A minibinder for a Hymenobacter YdeI/OmpD-associated protein

The target is the Hymenobacter protein annotated as Bacteriocin-protection, YdeI or OmpD-Associated.

Target sequence: MSDSSEQRFEATLELDSTDGGVLIVMPFDVPTVFAPQRAPFHVRGTLDGFPFRLTLIQNKEGEYTLPVNKQLRNTINKSWTSDVQVVIGLDIDEGPMELPEDLERVLRTAGMRSKFDALAYPHRREYVQWIERAKKPETRTRRVQEALELISAGKKLG

Starting binder: SPRLTPEQKEEIREARRKFKERLRAGEGTPSEVVADLFKSMDEALKDLAPGERVPIRKEYTQILFELFEIHAAQQ

This is the structural model for those sequences.
Amino acid sequence: MSDSSEQRFEATLELDSTDGGVLIVMPFDVPTVFAPQRAPFHVRGTLDGFPFRLTLIQNKEGEYTLPVNKQLRNTINKSWTSDVQVVIGLDIDEGPMELPEDLERVLRTAGMRSKFDALAYPHRREYVQWIERAKKPETRTRRVQEALELISAGKKLG
Amino acid sequence: SPRLTPEQKEEIREARRKFKERLRAGEGTPSEVVADLFKSMDEALKDLAPGERVPIRKEYTQILFELFEIHAAQQ
Repeated sequence: MSDSSEQRFEATLELDSTDGGVLIVMPFDVPTVFAPQRAPFHVRGTLDGFPFRLTLIQNKEGEYTLPVNKQLRNTINKSWTSDVQVVIGLDIDEGPMELPEDLERVLRTAGMRSKFDALAYPHRREYVQWIERAKKPETRTRRVQEALELISAGKKLG
Repeated sequence: SPRLTPEQKEEIREARRKFKERLRAGEGTPSEVVADLFKSMDEALKDLAPGERVPIRKEYTQILFELFEIHAAQQ
């Protein structure tokens, strides 16, 4: 598994058994490769070098599929049955991640801000969301300190 | 990419022959033949890791294309 969880493979454009849409079935265990992210899996990458940003769709058999719409098929000049070169990874929200002020201060004071920023985006988001979900100030303070301890130890939020 | 085993090749060859013969003979509707092809593919894929499924999916997609060709020729 790459450090960015990016995957590269050749795949065949297939028809969906239910609606006849064109899709690519992921040839890897998506929840394992993209952990700790959970469904829905927002992804980005290229098909034959042309960019896409889409959300994976799980079929009835539990496999994850990438819908390949008509515009994209026209751009790559391919139809179903054709093979395409795929590069795919999680679509990281590239907007600025505002840290809660208390988390930012604690990280800065402990010299851990750089270590937090080096975490992959899904891990950073999990820490922020976990802290923001606290309803009581005492719980929030404990979660901020616990986050600092985990980050310092090189661990991820479970 | 993973290769098909001899058993997988035989299974795919049998599926190709069977479904094409059914469609040529008019045994059931085209929709029924296609649905049964997908069911056959699902059976061939069970117990395989995702990467191992790739060559089988490619072959069944080709069979589906061949069924569409037969149907078009019958119109």

The structures and effects described here are all predictions from a model, and none has been checked by experiment.

The first step changes the binder by G51L, and predicted binding is much weaker. Gly51, in helix 3, makes a backbone-to-backbone hydrogen bond with target Pro27; with leucine there, the binder can no longer be placed reliably on the target. Such a close approach of two backbones probably leaves little room for a bulky side chain. The starting design remains the incumbent, the best so far and the basis for the next change.

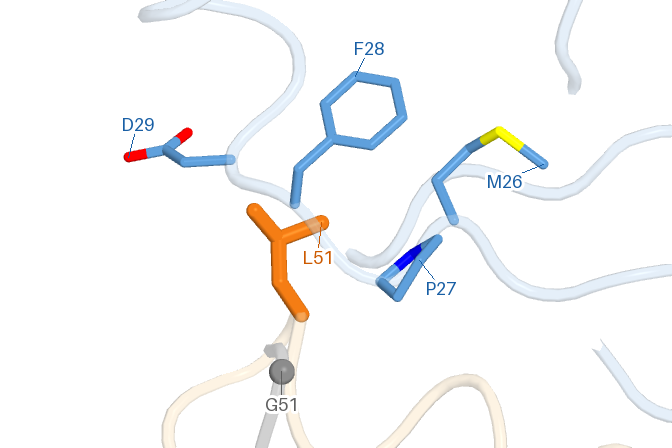
G51L beside target Met26, Pro27, Phe28 and Asp29, with the old side chain gray, the new one orange and target residues blue. In every panel, a dashed line is a polar contact in that particular model; the text follows the consensus of the predictions, so the two can differ.

The next variant, R57H, is predicted to bind far worse. Arg57 of helix 3 lies against target Glu14 and Val25 and forms salt bridges with Glu14 and Glu63. The histidine variant has no well-defined binding mode. Shorter and mostly uncharged at neutral pH, histidine is presumably unable to link these carboxylates, and Arg57 stays.

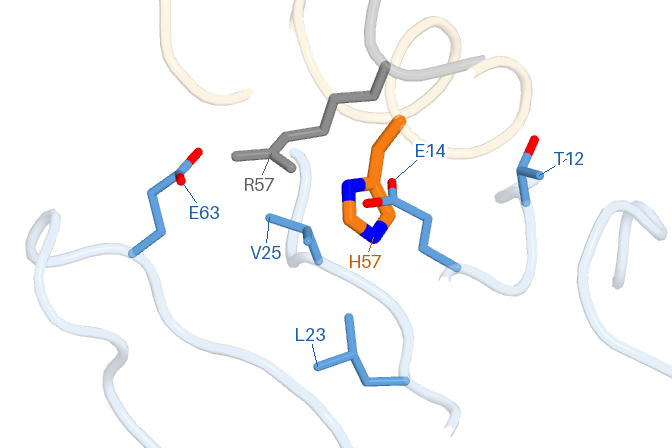
R57H with target Glu14, Val25 and Glu63.

For R53K, the predicted effect is strongly negative. Arg53, a turn earlier in the same helix, also pairs with target Glu63, and lysine leaves the binder's placement uncertain. Since the charge is preserved, the site may depend on arginine's reach or on its flat guanidinium group, which can donate paired hydrogen bonds to a carboxylate. The change is dropped.

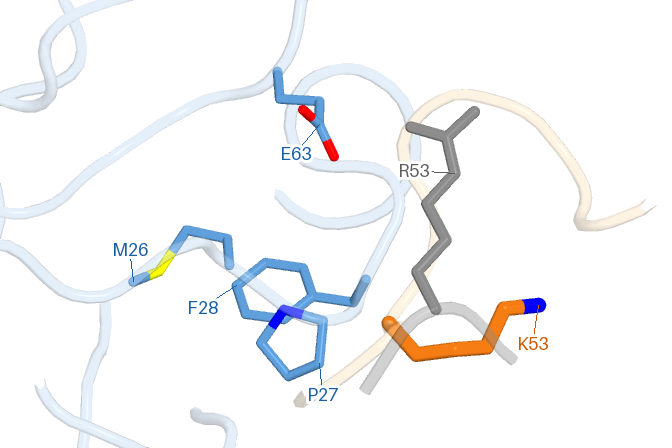
R53K near target Pro27, Phe28 and Glu63.

When G51A and T61I are made together, predicted binding is greatly reduced. In the incumbent, Gly51 bonds to the backbone of target Pro27, while Thr61, further along helix 3, rests against target Trp80 and Thr81. The variant gives no dependable complex. Either added bulk or the loss of the threonine hydroxyl could matter, but the two changes cannot be separated here, and neither is kept.

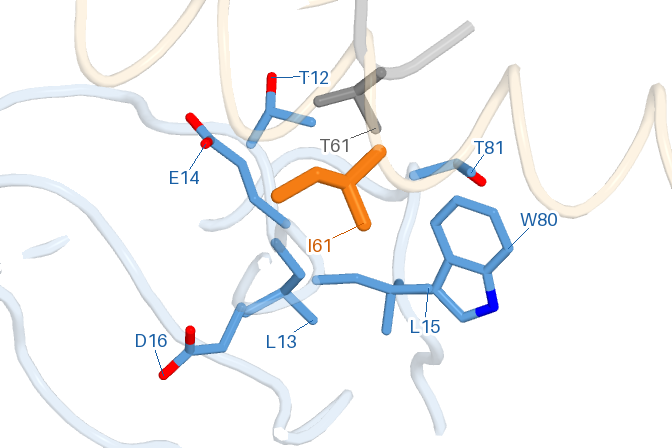
T61I among target Thr12, Leu15, Trp80 and Thr81.

T61S alone also makes predicted binding much weaker. Serine keeps the hydroxyl but lacks the methyl group, and it only grazes target Trp80 and Thr81, where threonine fits closely. That methyl appears to supply important packing, so the binder retains Thr61.

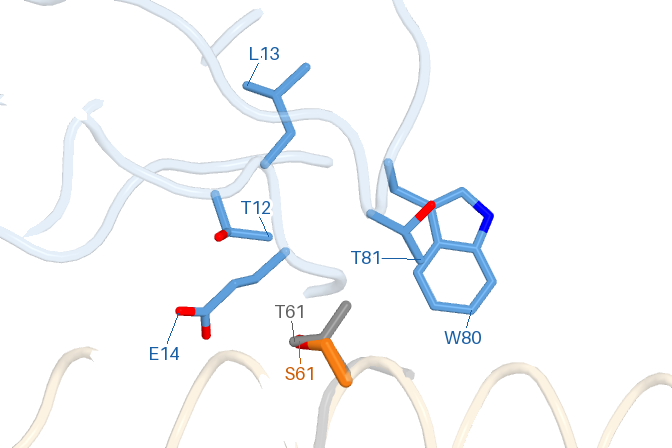
T61S with target Thr12, Trp80 and Thr81.

With F65G, predicted binding is improved. Phe65 of helix 3 lies on target Trp80 and Thr81, whereas glycine hardly reaches Trp80. Its neighbors adjust, however: binder Thr61 gains contact with target Thr12, and binder Gln62 forms a hydrogen bond to the backbone of target Thr81, although binder Phe68 loses contact with target Leu15. A plausible reading is that the large ring kept the helix from seating well. The F65G variant becomes the incumbent.

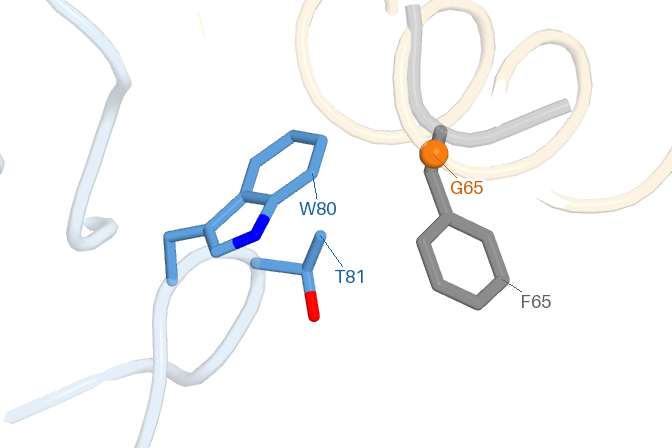
F65G opposite target Trp80 and Thr81.

The next step, V34A in helix 2, has a negative predicted effect. Neither valine nor alanine touches the target consistently, and the only contact to change is a gain, as binder Phe68 meets target Leu15 again. The contacts do not explain the result, though valine might help support the binder's own fold. Val34 is kept.

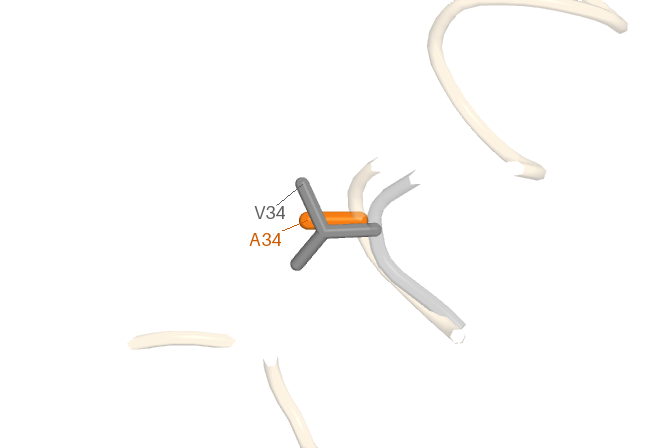
V34A, with no target residue near enough to draw.

A variant combining E10A and R53K is predicted to bind far worse. Glu10, in the binder's helix 1, has no lasting contact with the target, while Arg53 supplies a salt bridge to target Glu63. With both replaced, no reliable arrangement emerges. The earlier result for R53K alone makes it the likelier cause, although E10A has no separate test. The incumbent stands.

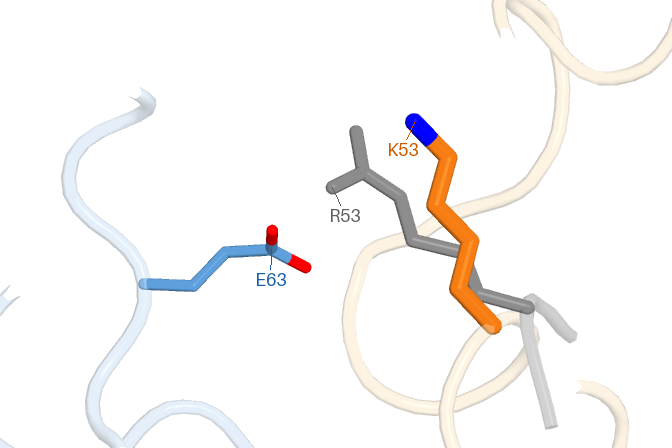
R53K and target Glu63.

F68S sharply reduces predicted binding. Phe68, toward the end of helix 3, sits against target Trp80; serine makes no persistent contact. The binder also moves on the target, and its Gln62 loses the hydrogen bond to target Thr81. A small polar group seems a poor substitute for an aromatic ring against the tryptophan, and Phe68 is retained.

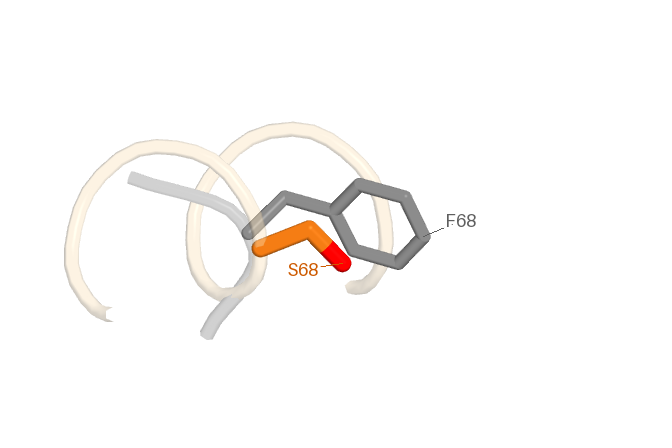
F68S, with no target residue within drawing range.

P50W and G51A are then made together, and predicted binding is stronger. Binder Pro50 contacts target Pro27 and Phe28; the broader tryptophan keeps these and extends to target Asp29 and Glu63. Ala51 only brushes Pro27, without the backbone hydrogen bond that glycine made, and elsewhere binder Lys58 settles against target Asp83. Wider coverage of the target loop may outweigh the lost bond, but the gain belongs to the pair. Both changes join F65G in the new incumbent.

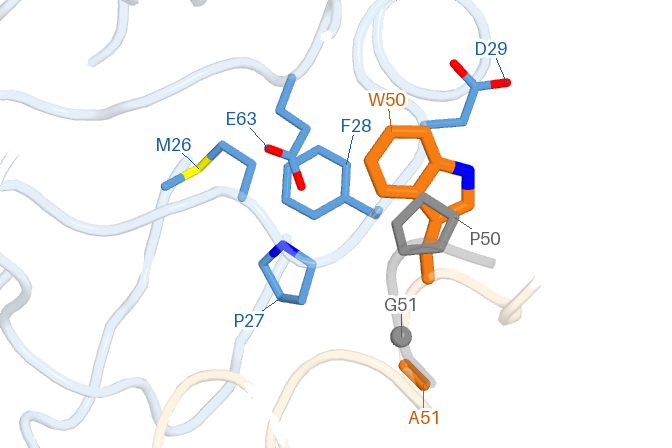
P50W and G51A with target Pro27, Phe28, Asp29 and Glu63.

Pairing D42N with the reversion W50P leaves predicted binding essentially unchanged. In helix 2, Asp42 puts a negative charge near target Glu61, whereas neutral Asn42 lies against that residue. Pro50 gives up the contacts with target Asp29 and Glu63, and binder Lys58 loses its packing against target Asp83, but binder Ala51 now makes the backbone hydrogen bond to target Pro27. That bond and the relief of repulsion may offset the lost surface. Alanine is evidently tolerable at position 51 in this setting, which casts some suspicion on T61I in the earlier pair. The incumbent keeps Asp42 and Trp50.

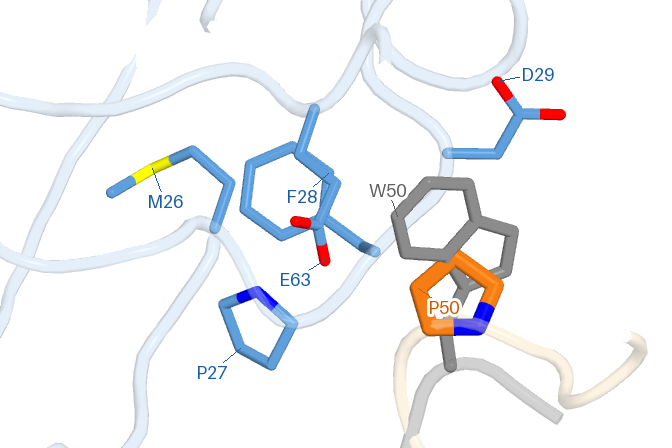
W50P beside target Pro27, Phe28, Asp29 and Glu63.

The predicted effect of V54F is strongly negative. Val54 of helix 3 meets the ring of target Pro27 in a compact nonpolar contact, and with phenylalanine the binder finds no convincing position. The aromatic ring is probably too large for the space, and the change is discarded.

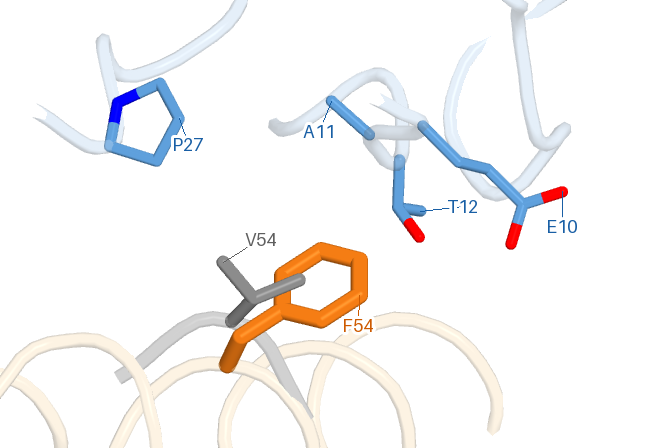
V54F near target Glu10, Ala11, Thr12 and Pro27.

With D42S and V54I together, the binder is predicted to bind much worse. Ser42 removes the like charge beside target Glu61, touches that residue and hydrogen-bonds to target Glu63, while Ile54 still meets target Pro27. Other contacts are redistributed. Binder Val34 gains target Leu15 and Trp80, and binder Ala35 replaces Phe38 against target Ser17, but binder Arg57 and Lys58 lose their packing against target Glu14 and Asp83, respectively. The new helix 2 contacts apparently do not repay these losses. Isoleucine's extra bulk could be responsible, in keeping with V54F, but neither change is isolated, and both are dropped.

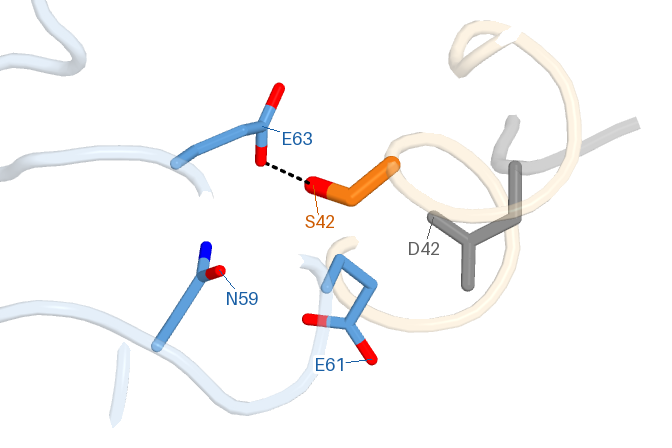
D42S with target Asn59, Glu61 and Glu63.

Combining R53L with Q62V makes predicted binding far weaker. In the incumbent, Arg53 pairs with target Glu63 and Gln62 bonds to the backbone of target Thr81. Neither nonpolar side chain can make such an interaction, and the modelled complex becomes unreliable. How the loss divides between the changes is unknown, and the incumbent is retained.

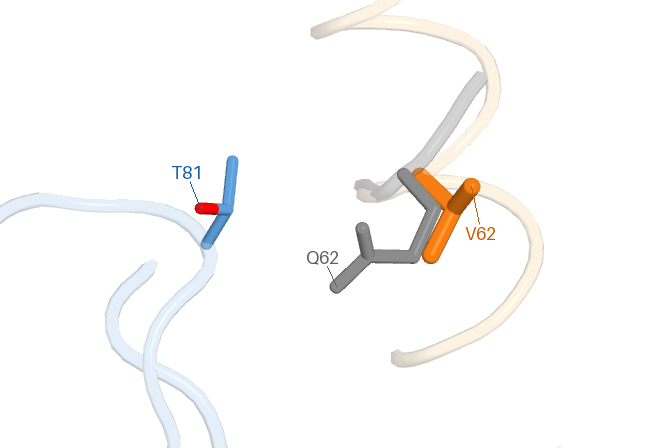
Q62V next to target Thr81.

R53K is tried alone on the present incumbent, and predicted binding is again greatly reduced. The salt bridge from Arg53 to target Glu63 disappears, lysine finds no stable partner, and the binder shifts position. Even with Trp50, Ala51 and Gly65 in place, positive charge alone seems insufficient, so arginine stays.

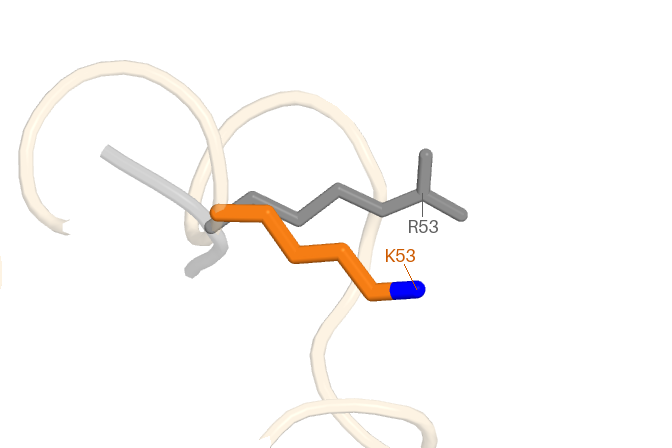
R53K, with no target residue close enough to show.

For R57G, the predicted effect is large and negative. Glycine removes the side chain that lies along target Glu14 and Val25 and bridges Glu14 and Glu63, and the binder's placement becomes uncertain. Glycine may also loosen the helix, but the similar result with histidine points to the loss of arginine's interactions. The change is not kept.

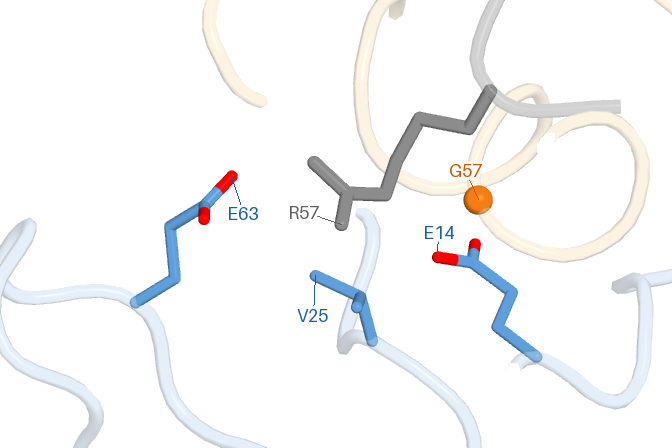
R57G with target Glu14, Val25 and Glu63.

The best design overall carries P50W, G51A and F65G. It is predicted to bind far better than the starting design, and its interface is modelled with confidence.

Final binder: SPRLTPEQKEEIREARRKFKERLRAGEGTPSEVVADLFKSMDEALKDLAWAERVPIRKEYTQILGELFEIHAAQQ

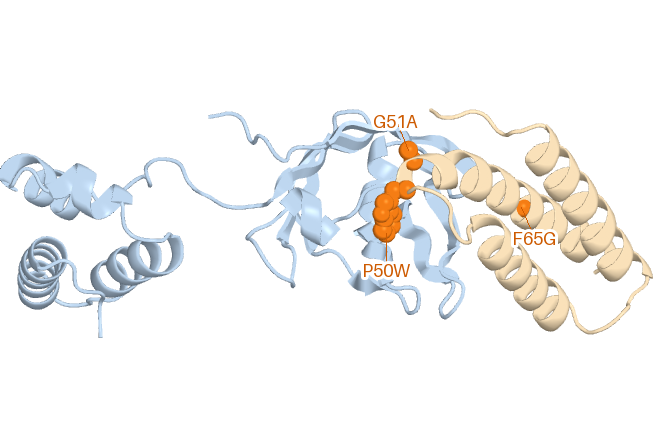
The final complex, with the target pale blue, the binder pale orange and side chains that differ from the start as orange spheres.

The predictions favor a binder whose helix 3 carries most of the interface. On the charged side, they favor arginine at position 53 for target Glu63 and at position 57 for target Glu14 and Glu63. For packing, they favor compact Val54 against target Pro27, Thr61 against target Thr12, Trp80 and Thr81, and aromatic Phe68, which in the final model joins binder Leu64 on target Leu15 and Trp80. Trp50 with Ala51 suits the target loop from Pro27 to Asp29, though Pro50 does about as well when accompanied by Asn42 and Ala51. Binder Phe38, Lys58 and Gln62 add contacts with target Ser17, Asp83 and the Thr81 backbone, respectively, but none is tested alone.

Glycine is preferred to phenylalanine at binder position 65, apparently because it lets neighboring residues engage. The predictions argue against replacing either arginine, even with lysine at 53, against bulky residues such as leucine at 51 or phenylalanine at 54, and against trimming Thr61, Phe68 or the outlying Val34.